# Fitting a Helical Minibinder to a Transcriptional Regulator

The site on this target, a transcriptional regulator, posed a problem of mixed chemistry. Aromatic and aliphatic side chains lay among threonines and charged groups, so a binder had to cover nonpolar surface while leaving nearby polar atoms with partners or access to water.

Target sequence: MLQRDYYLRLIQEFMAALAKVLEKKEFTARKEELHKLYEQYVGPYAFYGTATIDEVMQALEGETPEKRIMKLEMLSELYYHEGCIETGPTRDILLSKAFSLLDYLEANSGTYSMERHARIAELQREYGKKEGE

Starting binder, 93 residues: MKEVKRQIAETRARAEYLQEQAVLVNMEMAKLHRRIKRSKRRGDPQAIIDRDERKYGEAHVVFLGLRAQFAPTLELLDRLKAELAVLEAAANN

A model of the two together, with the target as the first chain:
Amino acid sequence: MLQRDYYLRLIQEFMAALAKVLEKKEFTARKEELHKLYEQYVGPYAFYGTATIDEVMQALEGETPEKRIMKLEMLSELYYHEGCIETGPTRDILLSKAFSLLDYLEANSGTYSMERHARIAELQREYGKKEGE
Amino acid sequence: MKEVKRQIAETRARAEYLQEQAVLVNMEMAKLHRRIKRSKRRGDPQAIIDRDERKYGEAHVVFLGLRAQFAPTLELLDRLKAELAVLEAAANN
Repeated sequence: MLQRDYYLRLIQEFMAALAKVLEKKEFTARKEELHKLYEQYVGPYAFYGTATIDEVMQALEGETPEKRIMKLEMLSELYYHEGCIETGPTRDILLSKAFSLLDYLEANSGTYSMERHARIAELQREYGKKEGE
Repeated sequence: MKEVKRQIAETRARAEYLQEQAVLVNMEMAKLHRRIKRSKRRGDPQAIIDRDERKYGEAHVVFLGLRAQFAPTLELLDRLKAELAVLEAAANN
């Protein structure tokens, strides 16, 4: 019962910290501050910064559904914003992972989010799965 | 202090290199996975499927090796940054 309030508070803290990191204009500093947010809110960057989506889902398999959804929401934000400051293959992988997590959250979170829908639409053309391609 | 700053730059570059290499292997693994799924769906000869599964396994070993190098590189980078902070604080005192 109070768990929902606790997770809401954690997400609000995370979003406030993220907003502060995004104010940093210098790419190296922003990237390093983003990495600290992985460590603080999701788990070790050495794992999540290289993890496949299958590995992410496996790592969170033992969490309660509510905690798993919370971590995936925060991780999708981190992948998206780190991807936005990268170029080349690293950008493509990060934004593809962000899209995959957002797609999962849309199907599994039980909540509606206008922001999530907009971000999915933004990423759909380039990173949406294409059958048979 | 110049040496520590040089080591930080070198270690950061190595971490970025290792991450990029892991990304490239991940892309190859994804391509092989899709190819294997298609071959199974089409009923391709088992020898072709087995060969591609072996290629996937070999790429996976490479991927894990890159992560195994990435983690200590990040730890070294953190340690060097902490060392620099101590040296800078001492120099300002």

None of these binders was made or assayed; all structures and binding effects were computed. Each variant was built from, and compared with, the best design so far, called the reference. Residues belong to the binder unless identified as the target's.

## The nonpolar contacts

The predicted effect of V23G + F70L on binding was strongly negative. In the starting design, V23 on helix 1 lay against target P89, T90 and I93, while F70 on helix 2 covered target Y45, A46 and T50. The variant could not be placed reliably on the target. Both swaps removed nonpolar surface, and glycine also tends to destabilize helices, so either could have contributed.

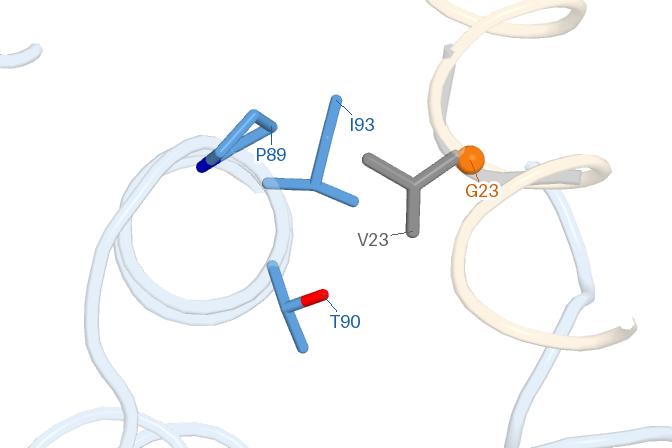
V23G overlaid on the reference pose near target P89, T90 and I93, with the old side chain gray, the new residue orange and target residues blue. The close-ups each come from a single predicted structure, whose polar contacts are dashed; the text follows the consensus of the predictions, so the two can differ.

## The charged edge and outlying positions

With R12K, predicted binding weakened relative to the reference. R12 on helix 1 had formed a salt bridge with target E32 and rested against target T28. Lysine kept the bridge but lost the threonine contact, while M27 gained one with target P89. Charge alone was apparently insufficient, and arginine's broad guanidinium group may have supplied useful packing.

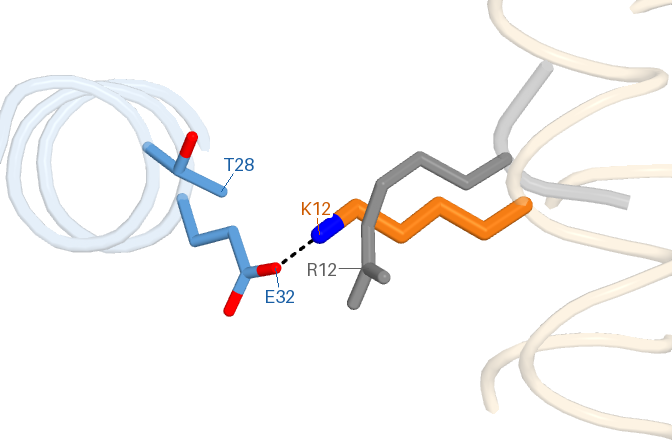
R12K beside target T28 and E32.

When V61K was introduced, modelled binding stayed about the same. Neither valine nor lysine at this helix 2 position made a lasting contact with the target, which probably explained why the added charge was tolerated. The swap was not kept.

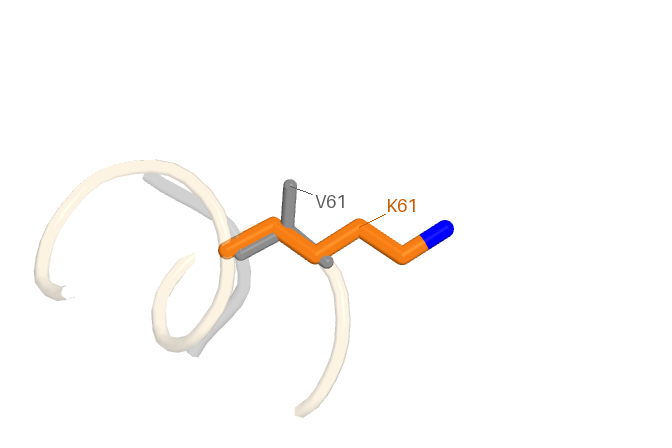
V61K, with no target residue near enough to be drawn.

The computed effect of R12E + R38T was negative. Glutamate at position 12 replaced the salt bridge to target E32 with a close approach of like charges, although N26 gained a hydrogen bond to the backbone of target T50. Position 38 had no steady partner before or after, making repulsion at position 12 the likelier cause, though the pair did not isolate it.

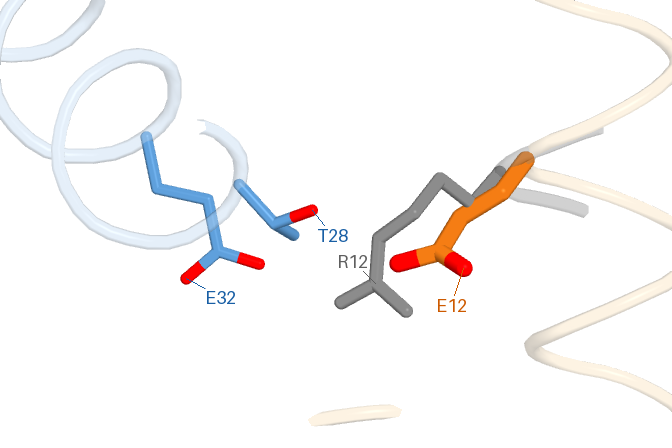
R12E beside target T28 and E32.

## Along the two helices

For E16Q + L74E, predicted binding fell far below the reference. E16 had paired with target K31, and L74 had touched target A46. No dependable bound arrangement emerged. Neutralizing a salt bridge partner and placing a carboxylate against a methyl group were both plausible costs.

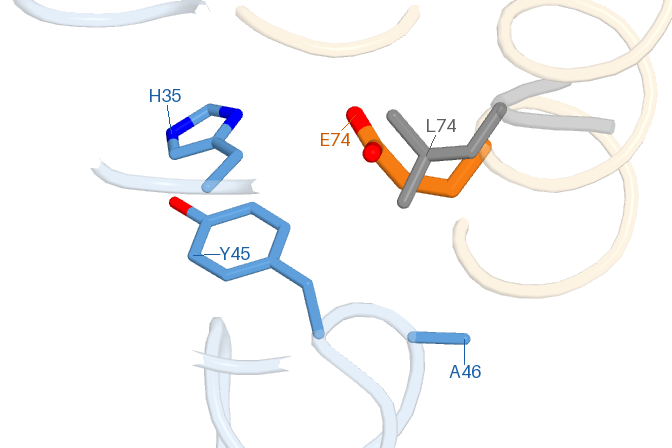
L74E with target H35, Y45 and A46.

When R67F was introduced, modelled binding weakened greatly. R67 on helix 2 had lain against target F47, donated a hydrogen bond to target T50 and formed a salt bridge with target E55. The variant's position on the target was uncertain. Phenylalanine could offer packing but neither polar interaction, suggesting that this site needed more than a large side chain.

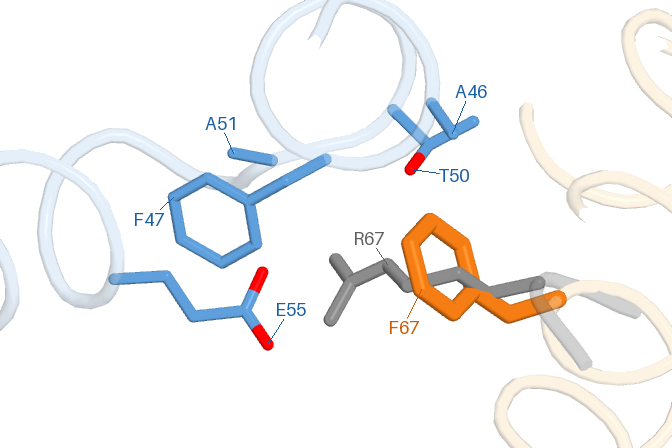
R67F overlaid on the reference pose, with target A46, F47, T50, A51 and E55.

The expected effect of N26Y on binding was strongly negative. N26 on helix 1 had only grazed target T52 and I93, so lost contacts hardly explained the result. The larger ring may have crowded the interface, but the variant gave no trustworthy pose in which to check this.

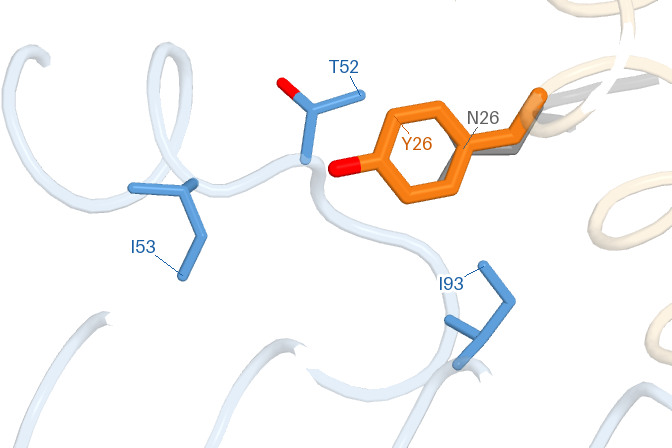
N26Y near target T52, I53 and I93.

With F70L + K81L, predicted binding was weaker than in the reference. L70 only brushed target A46 and T50 and no longer reached target Y45, while L81 gave up the salt bridge to target E32. L74 picked up contact with target Y45, but Q19 lost its hydrogen bond to the backbone of target G49. Reduced packing and the missing charge could each have mattered.

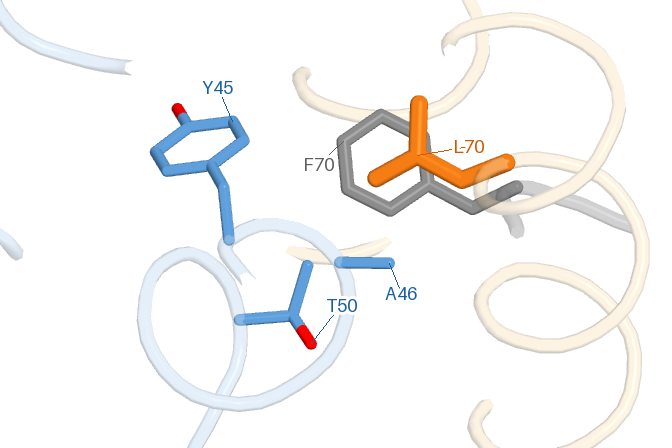
F70L with target Y45, A46 and T50.

When E16L + R67N was introduced, computed binding dropped sharply, and no convincing complex was obtained. Leucine could not reproduce the salt bridge from E16 to target K31. Asparagine, short and neutral, was unlikely to span target F47, T50 and E55 as arginine had. The starting design remained the reference.

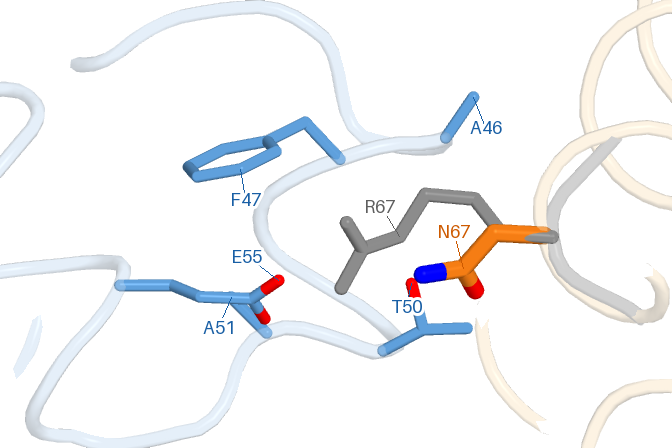
R67N overlaid on the reference pose, with target A46, F47, T50, A51 and E55.

## The center of the interface

The predicted effect of V23A + M27I was strongly positive. A23 kept valine's contacts with target P89 and I93 but released target T90. I27 reached target P89 as well as target I93, which methionine had already touched. Nearby, Q19 settled against target T90, E20 against target P89 and A22 against target T50.

A smaller side chain at 23, with a branched one a turn away, may have let helix 1 sit closer, although neither swap could be credited alone. Both were carried forward in the new reference.

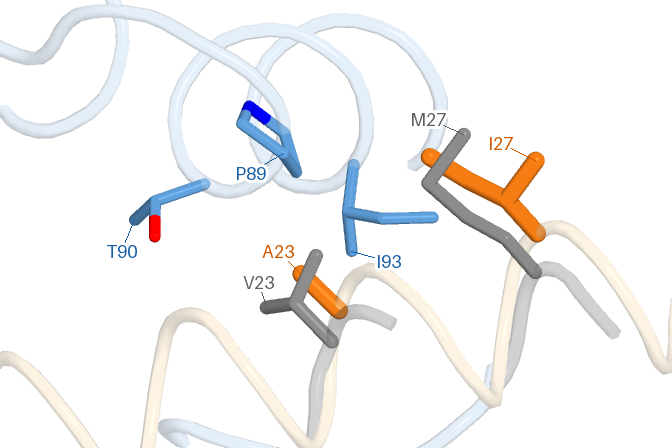
V23A + M27I with target P89, T90 and I93.

For Q19L, predicted binding was essentially unchanged. Leucine kept the contact with target T90 but gave up hydrogen bonds to target Y45 and the backbone of target G49, and A22 lost contact with target T50. Burying a nonpolar group may have offset these losses, since glutamine must shed water to form its bonds. The reference retained Q19.

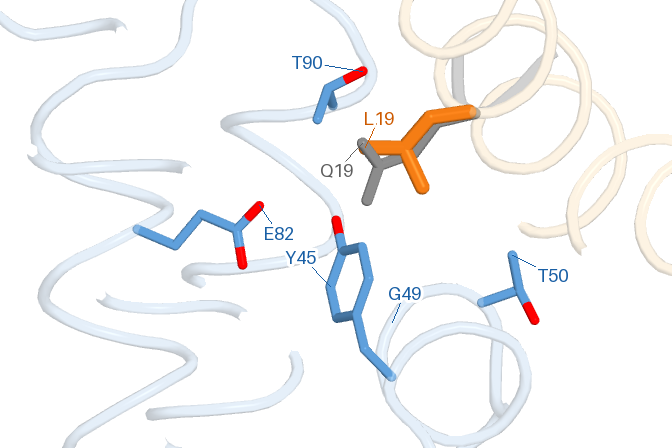
Q19L among target Y45, G49, T50, E82 and T90.

When F70L was introduced alone, modelled binding weakened greatly. The binder shifted, and leucine held none of the ring's contacts with target Y45, A46 and T50. On the other helix, Q19 lost its contacts with target G49 and T90, and A22 left target T50. This single swap suggested that the broad, flat ring helped to seat both helices.

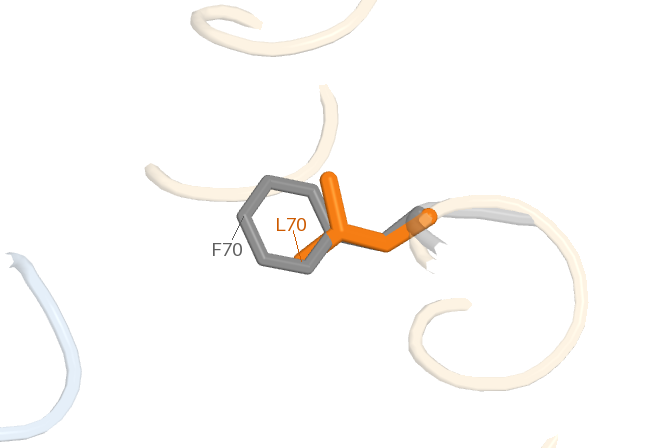
F70L with the reference binder overlaid on the new pose and no target residue near enough to be drawn.

The computed effect of E20I + F70N was strongly negative. N70 made no stable target contact, and I20 only skimmed target P89 and T90, whereas glutamate had rested on the proline. E16 came near the like charge of target E86, Q19 lost its bond to target G49, and A22 again left target T50. The result fitted a need for the ring at 70, though E20I may have added to the cost.

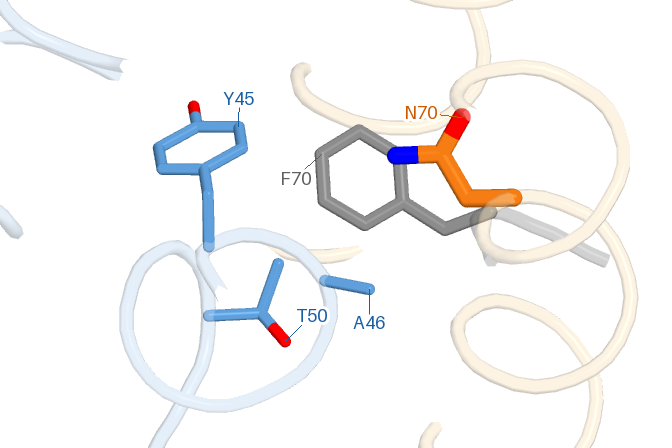
F70N with target Y45, A46 and T50.

With A23I + A71E, predicted binding was far weaker than in the reference. I23 met target T90 and I93 but lost target P89, while E71 pressed against target A46, which alanine had scarcely reached. Q19, E20 and N26 lost their packing against target T90, P89 and I93, respectively. Added bulk at either position may have propped the binder away from the surface.

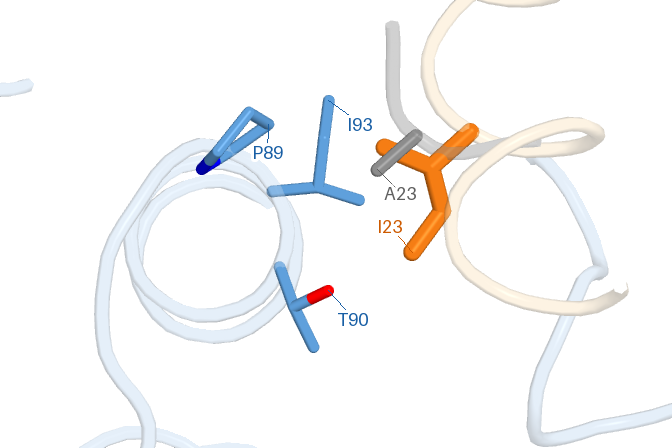
A23I with target P89, T90 and I93.

When Q19Y + A71F was introduced, expected binding fell steeply. Q19 had fitted among target Y45, G49 and T90, and A71 had lightly touched target A46. The variant had no well-defined placement, so crowding by one or both rings remained an inference.

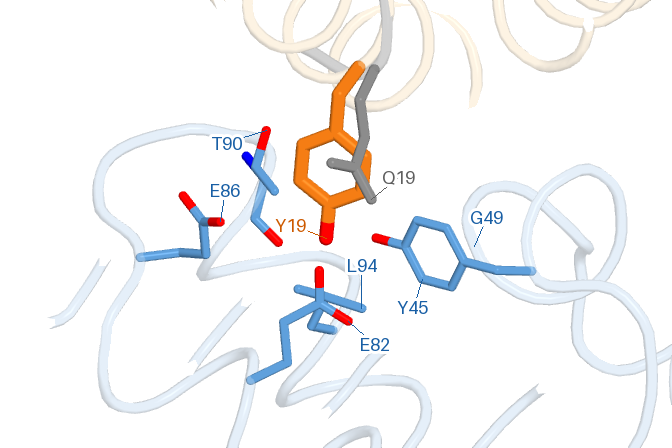
Q19Y overlaid on the reference pose, with target Y45, G49, E82, E86, T90 and L94.

The predicted effect of Q19F + A23W was strongly negative. F19 lay against target G49, T50 and T90 without glutamine's hydrogen bonds, and W23 reached target T50, I93 and K97. However, positions 20, 23 and 24 all lost target P89, and A22 lost target T50. The large rings seemed to make their own contacts at the expense of their neighbors' fit.

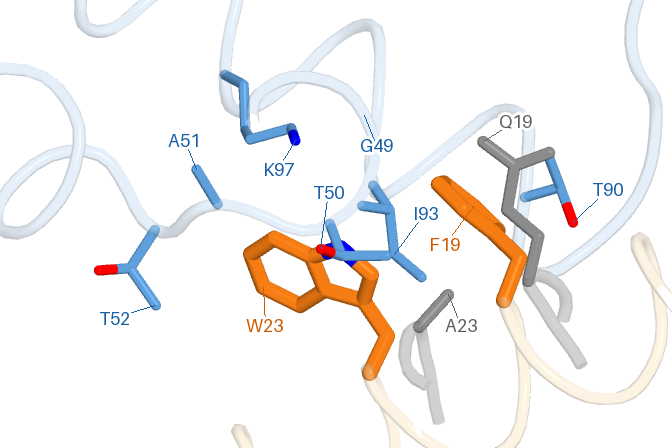
Q19F + A23W with target G49, T50, A51, T52, T90, I93 and K97.

## Beside the target's threonine-rich turn

For A22T + F63Y, computed binding was about level with the reference. T22 stayed against target T50. Where F63 had covered target T50 and T52, tyrosine hydrogen-bonded to their backbones and both touched and bonded to target E55. Q19 exchanged its bond to target G49 for one to target E82, and N26 and R67 added contacts with target T50, but I27 lost target I93. Gains and losses apparently balanced, and neither swap was kept.

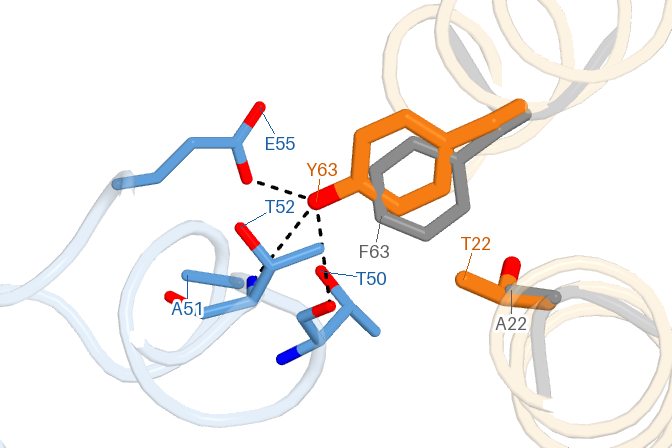
A22T + F63Y with target T50, A51, T52 and E55.

When F63L was introduced, predicted binding improved. Leucine made only glancing contact with target T50, T52 and E55, yet N26 gained a hydrogen bond to the backbone of target T50, and Q19 gained bonds to target K31 and E82. The E16 salt bridge to target K31 and the Q19 bond to target G49 disappeared. The smaller side chain may have let the helices settle more favorably, though its own contacts did not explain the gain. F63L was carried forward.

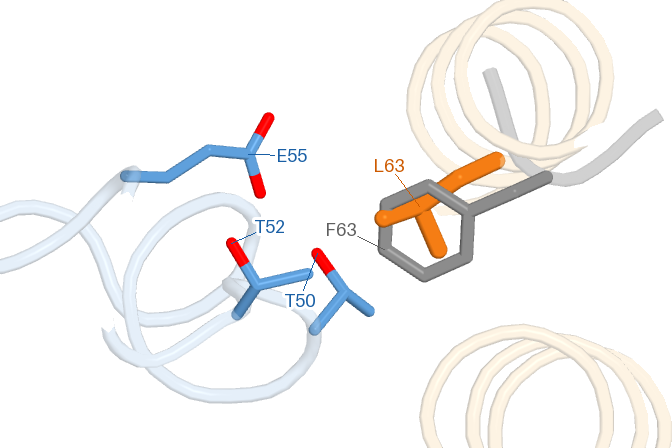
F63L with target T50, T52 and E55.

## The whole interface

The best design of the series carried V23A + M27I + F63L. It had a confidently modelled interface and was predicted to bind far better than the start.

Final sequence: MKEVKRQIAETRARAEYLQEQAALVNIEMAKLHRRIKRSKRRGDPQAIIDRDERKYGEAHVVLLGLRAQFAPTLELLDRLKAELAVLEAAANN

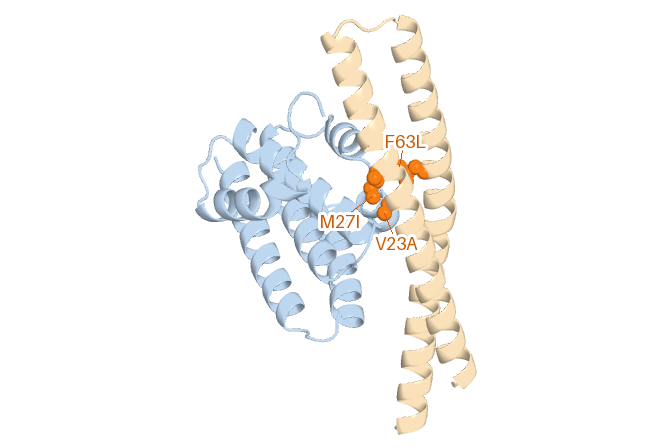
The final complex, with the target pale blue, the binder pale orange and the side chains changed by V23A + M27I + F63L as orange spheres.

The predictions favored a closely fitting helix 1, with small A23 and branched I27 together covering target P89 and I93, supported by E20 and L24. On helix 2 they favored aromatic F70 over target Y45, A46 and T50, nonpolar L74 beside it, and R67 combining packing with polar bonds to target T50 and E55. Leucine was preferred to an aromatic ring at 63. At the edge, arginine was preferred at 12, where it shared target E32 with K81, while position 19 accepted glutamine or leucine.

The predictions disfavored removing the ring at 70, replacing R67 or placing tyrosine at 26. On the less direct evidence of paired swaps, they also argued against glycine or bulky residues at 23, rings at 19, larger residues at 71 and negative charge at 12 or 74.